The target is a bacterial arsenate reductase, an enzyme that reduces arsenate to arsenite. Its sequence is: MSHASVRIYHNNRCSKSRAACQLIAEKGIDAEIVDYLKTPPSHEELRELLRKLGMRPSELVRRGEAVFKAHYAGRSLSEDEWLQALLTHPILIERPIVVSGDQAVLGRPPEKVLELL

The starting design is a 94-residue minibinder: SREAEREFYRRRMEAFLAGDESADAIKELFLKIPYVGKYSPIDELFPELRDNLESYAEQQDDPNAEVFKKWSPEERREFLRDLVRDPAREKLDQ

This is the structural model for those sequences.
Amino acid sequence: MSHASVRIYHNNRCSKSRAACQLIAEKGIDAEIVDYLKTPPSHEELRELLRKLGMRPSELVRRGEAVFKAHYAGRSLSEDEWLQALLTHPILIERPIVVSGDQAVLGRPPEKVLELL
Amino acid sequence: SREAEREFYRRRMEAFLAGDESADAIKELFLKIPYVGKYSPIDELFPELRDNLESYAEQQDDPNAEVFKKWSPEERREFLRDLVRDPAREKLDQ
Repeated sequence: MSHASVRIYHNNRCSKSRAACQLIAEKGIDAEIVDYLKTPPSHEELRELLRKLGMRPSELVRRGEAVFKAHYAGRSLSEDEWLQALLTHPILIERPIVVSGDQAVLGRPPEKVLELL
Repeated sequence: SREAEREFYRRRMEAFLAGDESADAIKELFLKIPYVGKYSPIDELFPELRDNLESYAEQQDDPNAEVFKKWSPEERREFLRDLVRDPAREKLDQ
């Protein structure tokens, strides 16, 4: 049996995202590349990613972005509000995210993706 | 030598934090080095620095970076310095 298809939420300008893609390719897996900045996840898709990751929305937020500093730094938001922030500003979504079946991992460090392969 | 290489990067980061190096110079220097995990001296010394520099560079290149595009060059410099200062200062103090 082949394993479930693999998807990677990818940003080619991120070195860890590129490293994760390389590890997947070295395993001979033809993963679907999702450019989430051009095609942002829907509300339901993001909820599913978070469920598969076992993470709260606030844990997936990239705090080093200008958008975070300008609009969110120093604020106490609920998890629902953080979810809305990620949907509104996809640049805030931490990457890479690798999905296989009902599981997902955040590839930081990139070697964590090997847990799903 | 590997120790000399590490000291070179350490001093360049210190110069940037002191205002003696430009944001673009540090970005160009550090992002040219391929990511090879902890085997890269800069990723070993400053584990989060590459992420912060990549974020900065990404915002420079993003036509939709509405917040970042409105900042003056000095505001952008302060932003990058704040991103790097906390993790880099912890390592430099060790």

The site combines a basic region, including target R13, K16, R95 and R108 around C14 and S15, with the stretch from target G64 to A70. Binder helix 4 presents D51, E54 and E58 to the basic region, and binder Y35 packs nearby. Binder V67, F68, W71, F79 and L83 cover the other stretch. All structures and outcomes are computed, not measured: each effect comes from comparing predicted interfaces. Mutations are always in the binder, and each candidate is built on and compared with the baseline, the best design so far.

The first candidate, G37I, is predicted to bind much more weakly. Binder G37 lies in a loop with no steady contact to the target, and with isoleucine there the binder cannot be placed reliably. A branched side chain may restrict a loop that glycine leaves flexible, although no contact shows this.

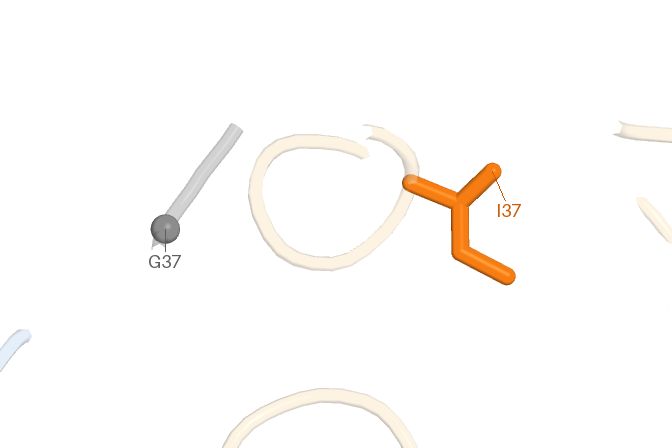
G37I is overlaid on the earlier pose, with the old residue gray and the new one orange; target residues, blue in close-ups, are here too distant to be drawn. Each close-up shows one of several predicted models, with close polar atoms joined by dashes; the discussion ignores those that don't recur across predictions.

With D61Y, computed binding drops sharply. Binder D61, on helix 4, only grazes target R13, and the tyrosine variant has no well-defined position on the target. A small acid may suit the neighborhood of this arginine better than a large neutral ring.

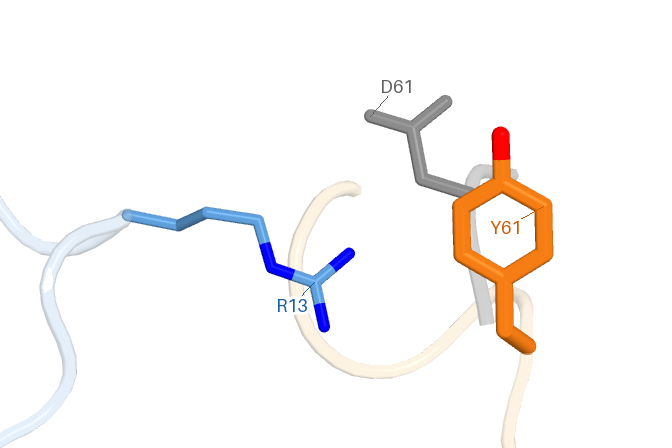
D61Y is shown on the earlier pose beside target R13.

G37I together with K38P is predicted to bind more tightly. Neither original loop residue holds a steady contact, but binder I37 now packs against target A19, L23 and E111, and P38 brushes that glutamate. Binder Y39 gains packing on target P109, and the backbone of binder P47 hydrogen-bonds to target K16, while helix 4 loses contacts with target N11, C14 and G64. Since G37I alone is unfavorable, proline makes the difference here, perhaps by shaping the loop to accommodate isoleucine. Both mutations enter the baseline.

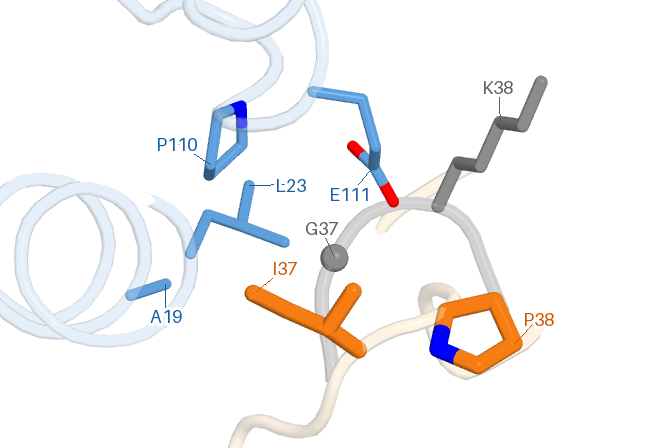
G37I and K38P appear with target A19, L23, P110 and E111, the old binder laid onto the new pose.

R89E is expected to hurt substantially. Binder R89, on helix 5, has no stable contact with the target, yet reversing its charge leaves the arrangement of the complex uncertain. The contacts do not explain this result.

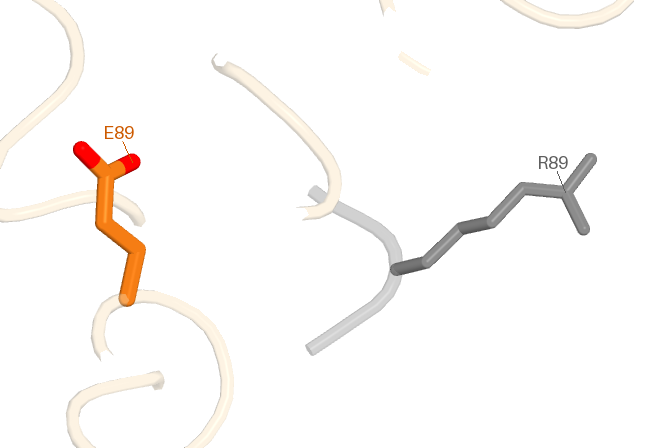
R89E is laid onto the earlier pose, with no target residue close enough to draw.

The pair E14R and I33A also sends computed binding far down. Neither binder E14 in helix 1 nor binder I33 in a loop steadily touches the target, and the variant finds no dependable placement. Any effect is presumably indirect, and the charge reversal cannot be separated from the loss of hydrophobic bulk.

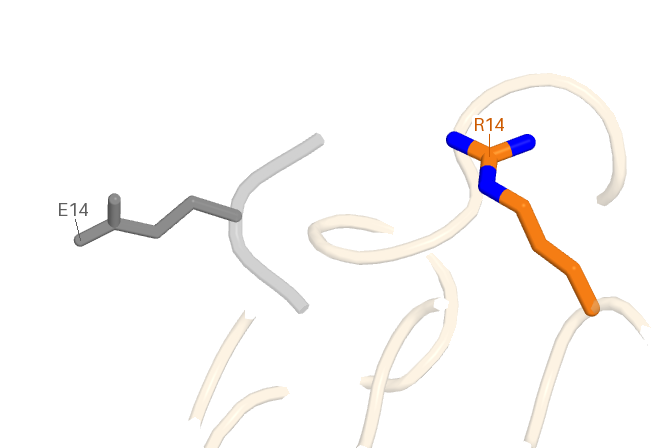
E14R is superimposed on the earlier pose, out of range of target residues.

The W71I candidate is predicted to bind far more weakly. In the baseline, this loop tryptophan rests against target A66 and K69; after mutation, no reliable binding mode emerges. Isoleucine is also hydrophobic, so the position may need the reach and broad face of the indole ring, whether to cover the target or to support neighboring binder residues.

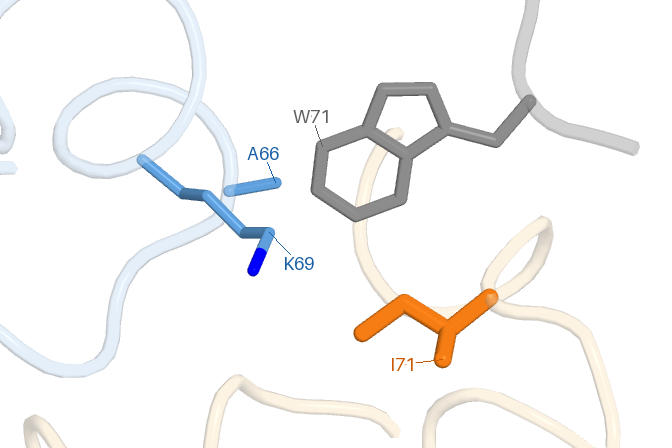
W71I is shown on the earlier pose with target A66 and K69.

Combining Y35I and Y39V lowers computed binding greatly. Binder Y35 lies across target S15, K16, A19 and P110, and binder Y39 lies against target P109 and P110. With both replaced, the model cannot settle the binder on the target. Aromatic rings pack well against proline, and shorter branched side chains probably cannot span this surface, although the share of each mutation is unknown.

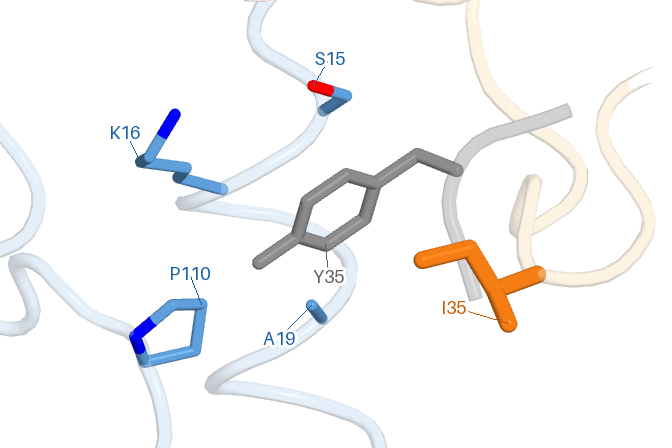
Y35I is overlaid on the earlier pose among target S15, K16, A19 and P110.

D51Q, F68W and F79Y together are expected to hurt a great deal. Binder D51 forms salt bridges with target K16 and R108, whereas glutamine merely packs against them and target C14. Binder W68 loses the light touch that phenylalanine has on target A66. Binder Y79 keeps its packing and adds hydrogen bonds to the backbone of target G64 and A66. The lost charge pairing may outweigh these new bonds, but no mutation is isolated.

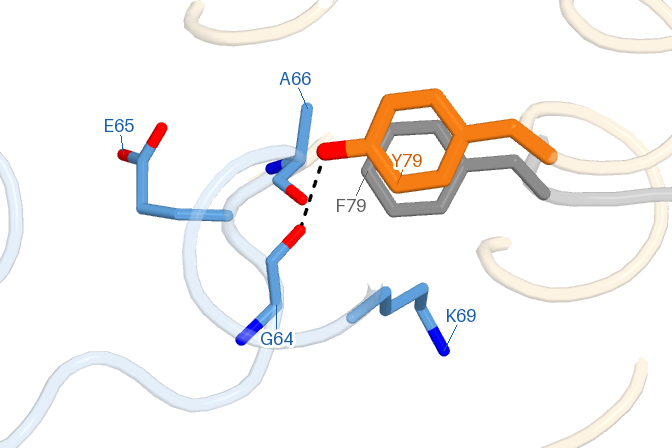
F79Y is shown with target G64, E65, A66 and K69.

D51Y alone is predicted to bind more weakly. The salt bridges to target K16 and R108 give way to packing on the arginine. Binder Y35 also loses target A19, and binder I37 loses target A19 and L23. As with the glutamine variant, a reasonable inference is that neutral packing substitutes poorly for a carboxylate in this basic region.

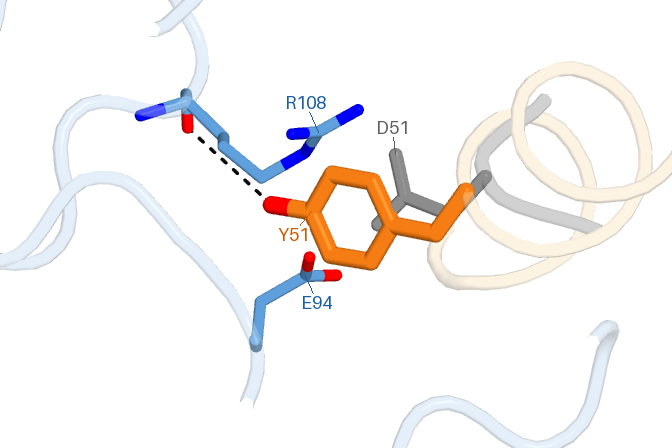
D51Y appears near target E94 and R108, the old binder laid onto the new pose.

Computed binding falls steeply with Y39L, S55K and E58D. In the baseline, binder Y39 covers target P109 and P110, binder S55 hydrogen-bonds to target E65, and binder E58 leans on target R13. The variant yields no trustworthy complex. Loss of the ring, crowding by lysine and the shorter reach of aspartate are all possible causes.

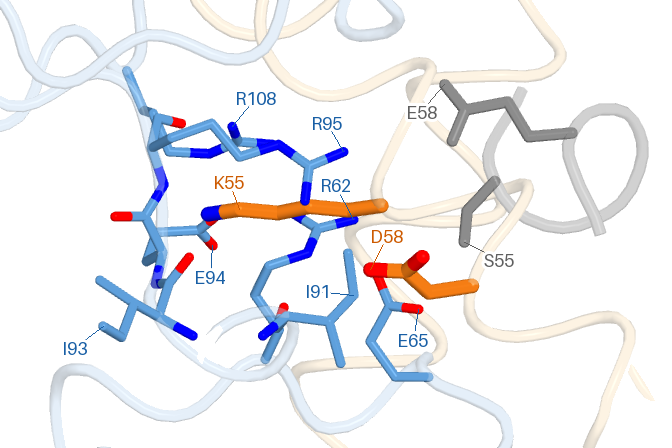
E58D and S55K are laid onto the earlier pose near target residues including R62, E65, R95 and R108.

With K27F, computed binding goes up. This helix 2 position makes no steady target contact as either lysine or phenylalanine. Elsewhere, binder D61 gains a salt bridge with target R13, while binder I37 loses packing on target A19 and L23, and binder Y39 on target P109. The phenylalanine may alter packing within the binder, but the contacts give no direct explanation. K27F joins G37I and K38P in the baseline.

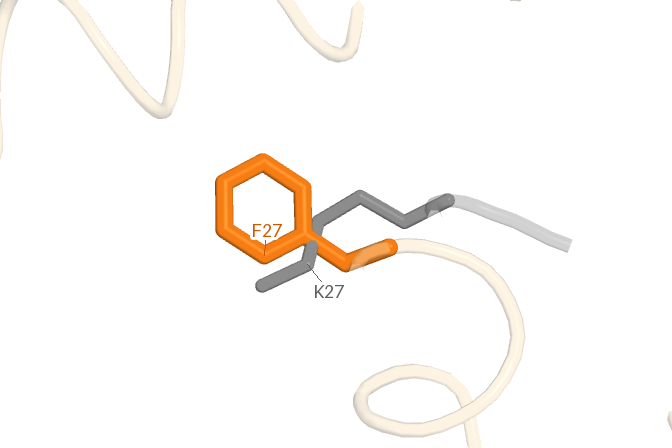
K27F is shown with no target residue near enough to draw.

The helix 4 mutations R50Q, E54Y and S55Y are predicted to weaken binding severely. Binder R50 only skims target S15, but binder E54 hydrogen-bonds to both the backbone and side chain of that serine, and binder S55 bonds to target E65. The mutated binder has no convincing docked position. Bulky rings plausibly disrupt this close polar fit, though the three changes cannot be told apart.

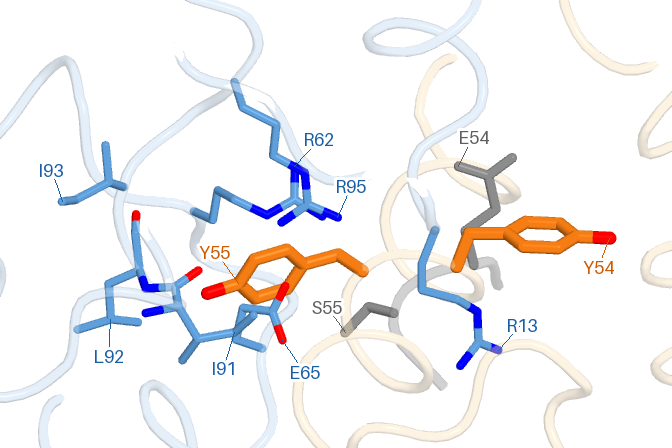
S55Y and E54Y are overlaid on the earlier pose near target residues including R13, R62, E65 and R95.

Y35F, D51E and E58L are together expected to hurt. Binder F35 packs on target S15 and A19, without the tyrosine's contacts to target K16 and P110. Binder E51 forms salt bridges with target R62 and R108 but sits near the like charge of target E94. Binder L58 still touches target R13, yet loses the hydrogen bond to target N11 and the salt bridge to target R95 that glutamate makes in this baseline. These losses may outweigh both a new bridge from binder E48 to target R108 and the removal of an acid near target E65.

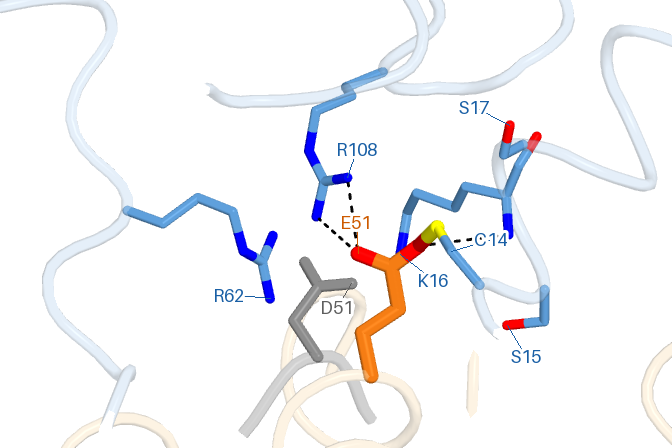
D51E is shown with target C14, S15, K16, S17, R62 and R108.

F79D is predicted to bind much more weakly. From helix 5, the phenylalanine packs against target E65, A66 and K69; aspartate replaces all of this with a salt bridge to the lysine. This single mutation suggests that nonpolar coverage is worth more here than another charge pair, especially as binder D82 already pairs with target K69 in the baseline.

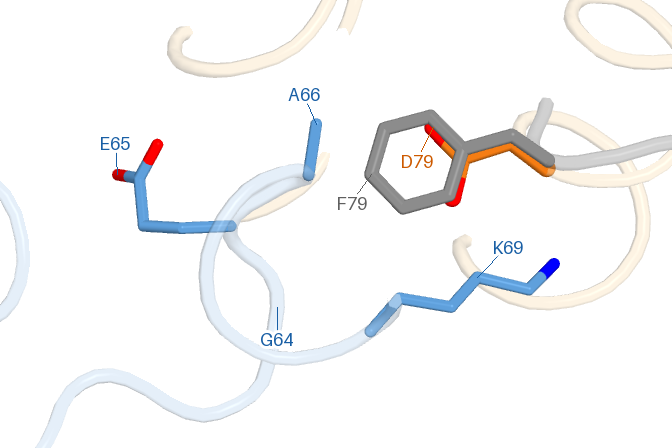
F79D is shown beside target G64, E65, A66 and K69.

For E58T, V67L and D82Q, computed binding goes down markedly. Binder T58 keeps contact with target R13 but lacks the bonds to target N11 and R95. Binder L67 retains target V67 and A70 while losing A66, and binder Q82 gives up the salt bridge to target K69. Elsewhere, binder P47 and E48 gain bonds to target K16 and R108, respectively, and binder D51 exchanges target K16 for R62. Removing two paired acids is a plausible cause, but the leucine may contribute.

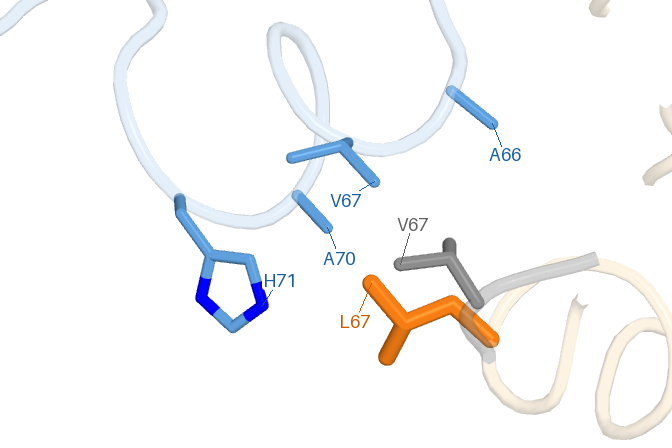
Binder V67L is shown with target A66, V67, A70 and H71.

N52T, E54T and A57W are expected to hurt considerably. Binder N52 and A57 make only glancing contact with target G64 and R13, respectively, while binder E54 hydrogen-bonds to target S15. The variant's placement is too uncertain to read new contacts. Threonine may be too short to replace the glutamate, or tryptophan too large for the alanine's space.

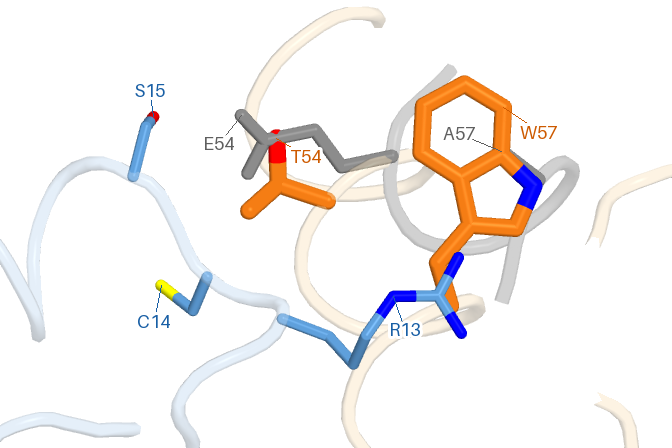
E54T and A57W are laid onto the earlier pose with target R13, C14 and S15.

The candidate combining E14R, I33A and R89E is predicted to bind more tightly. None of these positions steadily touches the target before or after. The backbone of binder P47 gains a hydrogen bond to target K16, and binder E48 gains a salt bridge to target R108 while approaching the like charge of target E94. Binder D51 loses its bridge to target K16, and binder W71 its packing on target K69. The same mutations, split between two earlier candidates without K27F, are strongly unfavorable. The opposite charge reversals may compensate for each other, or K27F may change their setting; the contacts do not decide this. All three enter the baseline.

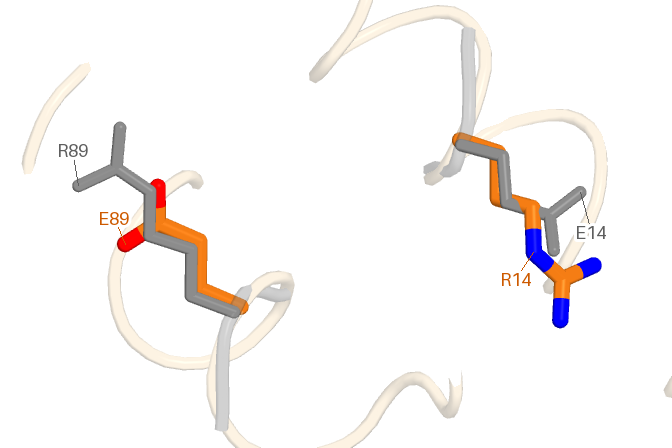
E14R and R89E are shown with no target residue within drawing distance.

Y35L with N52E makes computed binding much weaker. Binder Y35 packs on target S15, K16, A19 and P110, and in this baseline binder N52 hydrogen-bonds to target R62. The variant has no credible bound arrangement. Leucine may cover less surface than the ring, and another glutamate may crowd the already acidic helix 4, but neither change is tested alone.

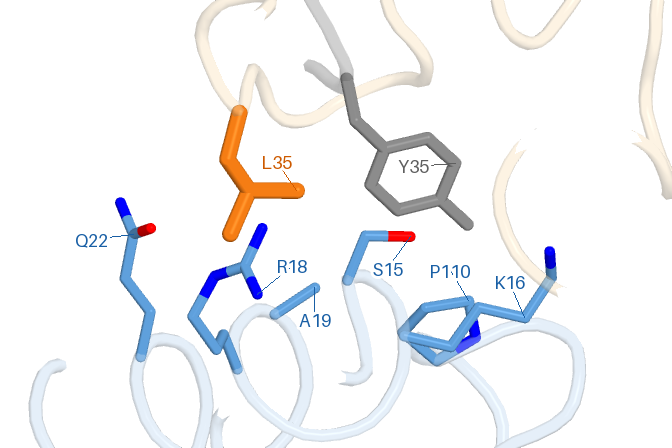
Y35L is shown with target S15, K16, R18, A19, Q22 and P110.

The best design overall carries E14R, K27F, I33A, G37I, K38P and R89E. Its interface is confidently modelled, and it is predicted to bind much more tightly than the starting design. Its sequence is: SREAEREFYRRRMRAFLAGDESADAIFELFLKAPYVIPYSPIDELFPELRDNLESYAEQQDDPNAEVFKKWSPEERREFLRDLVRDPAEEKLDQ

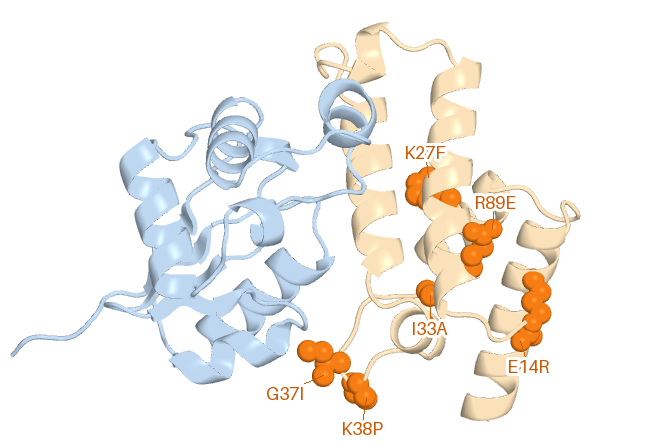
The whole final complex shows the target in pale blue and the binder in pale orange, with side chains that differ from the start as orange spheres.

Against this target, the predictions favor an acidic, closely fitting helix 4. In the best design, binder D51 pairs with target R62, R95 and R108, binder E48 with target R108, and binder D61 with target R13. Binder E54 and E58 hydrogen-bond to target S15 and N11, respectively, and the small polar binder residues N52 and S55 to target R62 and E65. Single mutations support the acids at binder positions 51 and 61; support for the rest comes from contacts or combined changes.

Beside this helix, the predictions favor aromatic side chains: binder Y35 and Y39 around target P110, and binder W71 and F79 over target A66, with binder D82 pairing with target K69. They disfavor neutralizing the interface acids, adding bulky rings along the contact face of helix 4, and exchanging these aromatics for aliphatic or charged residues. None of the retained mutations holds a steady target contact in the final model. The favored approach is therefore to preserve the contact residues and adjust the surrounding loops and helices, judging those mutations in combination.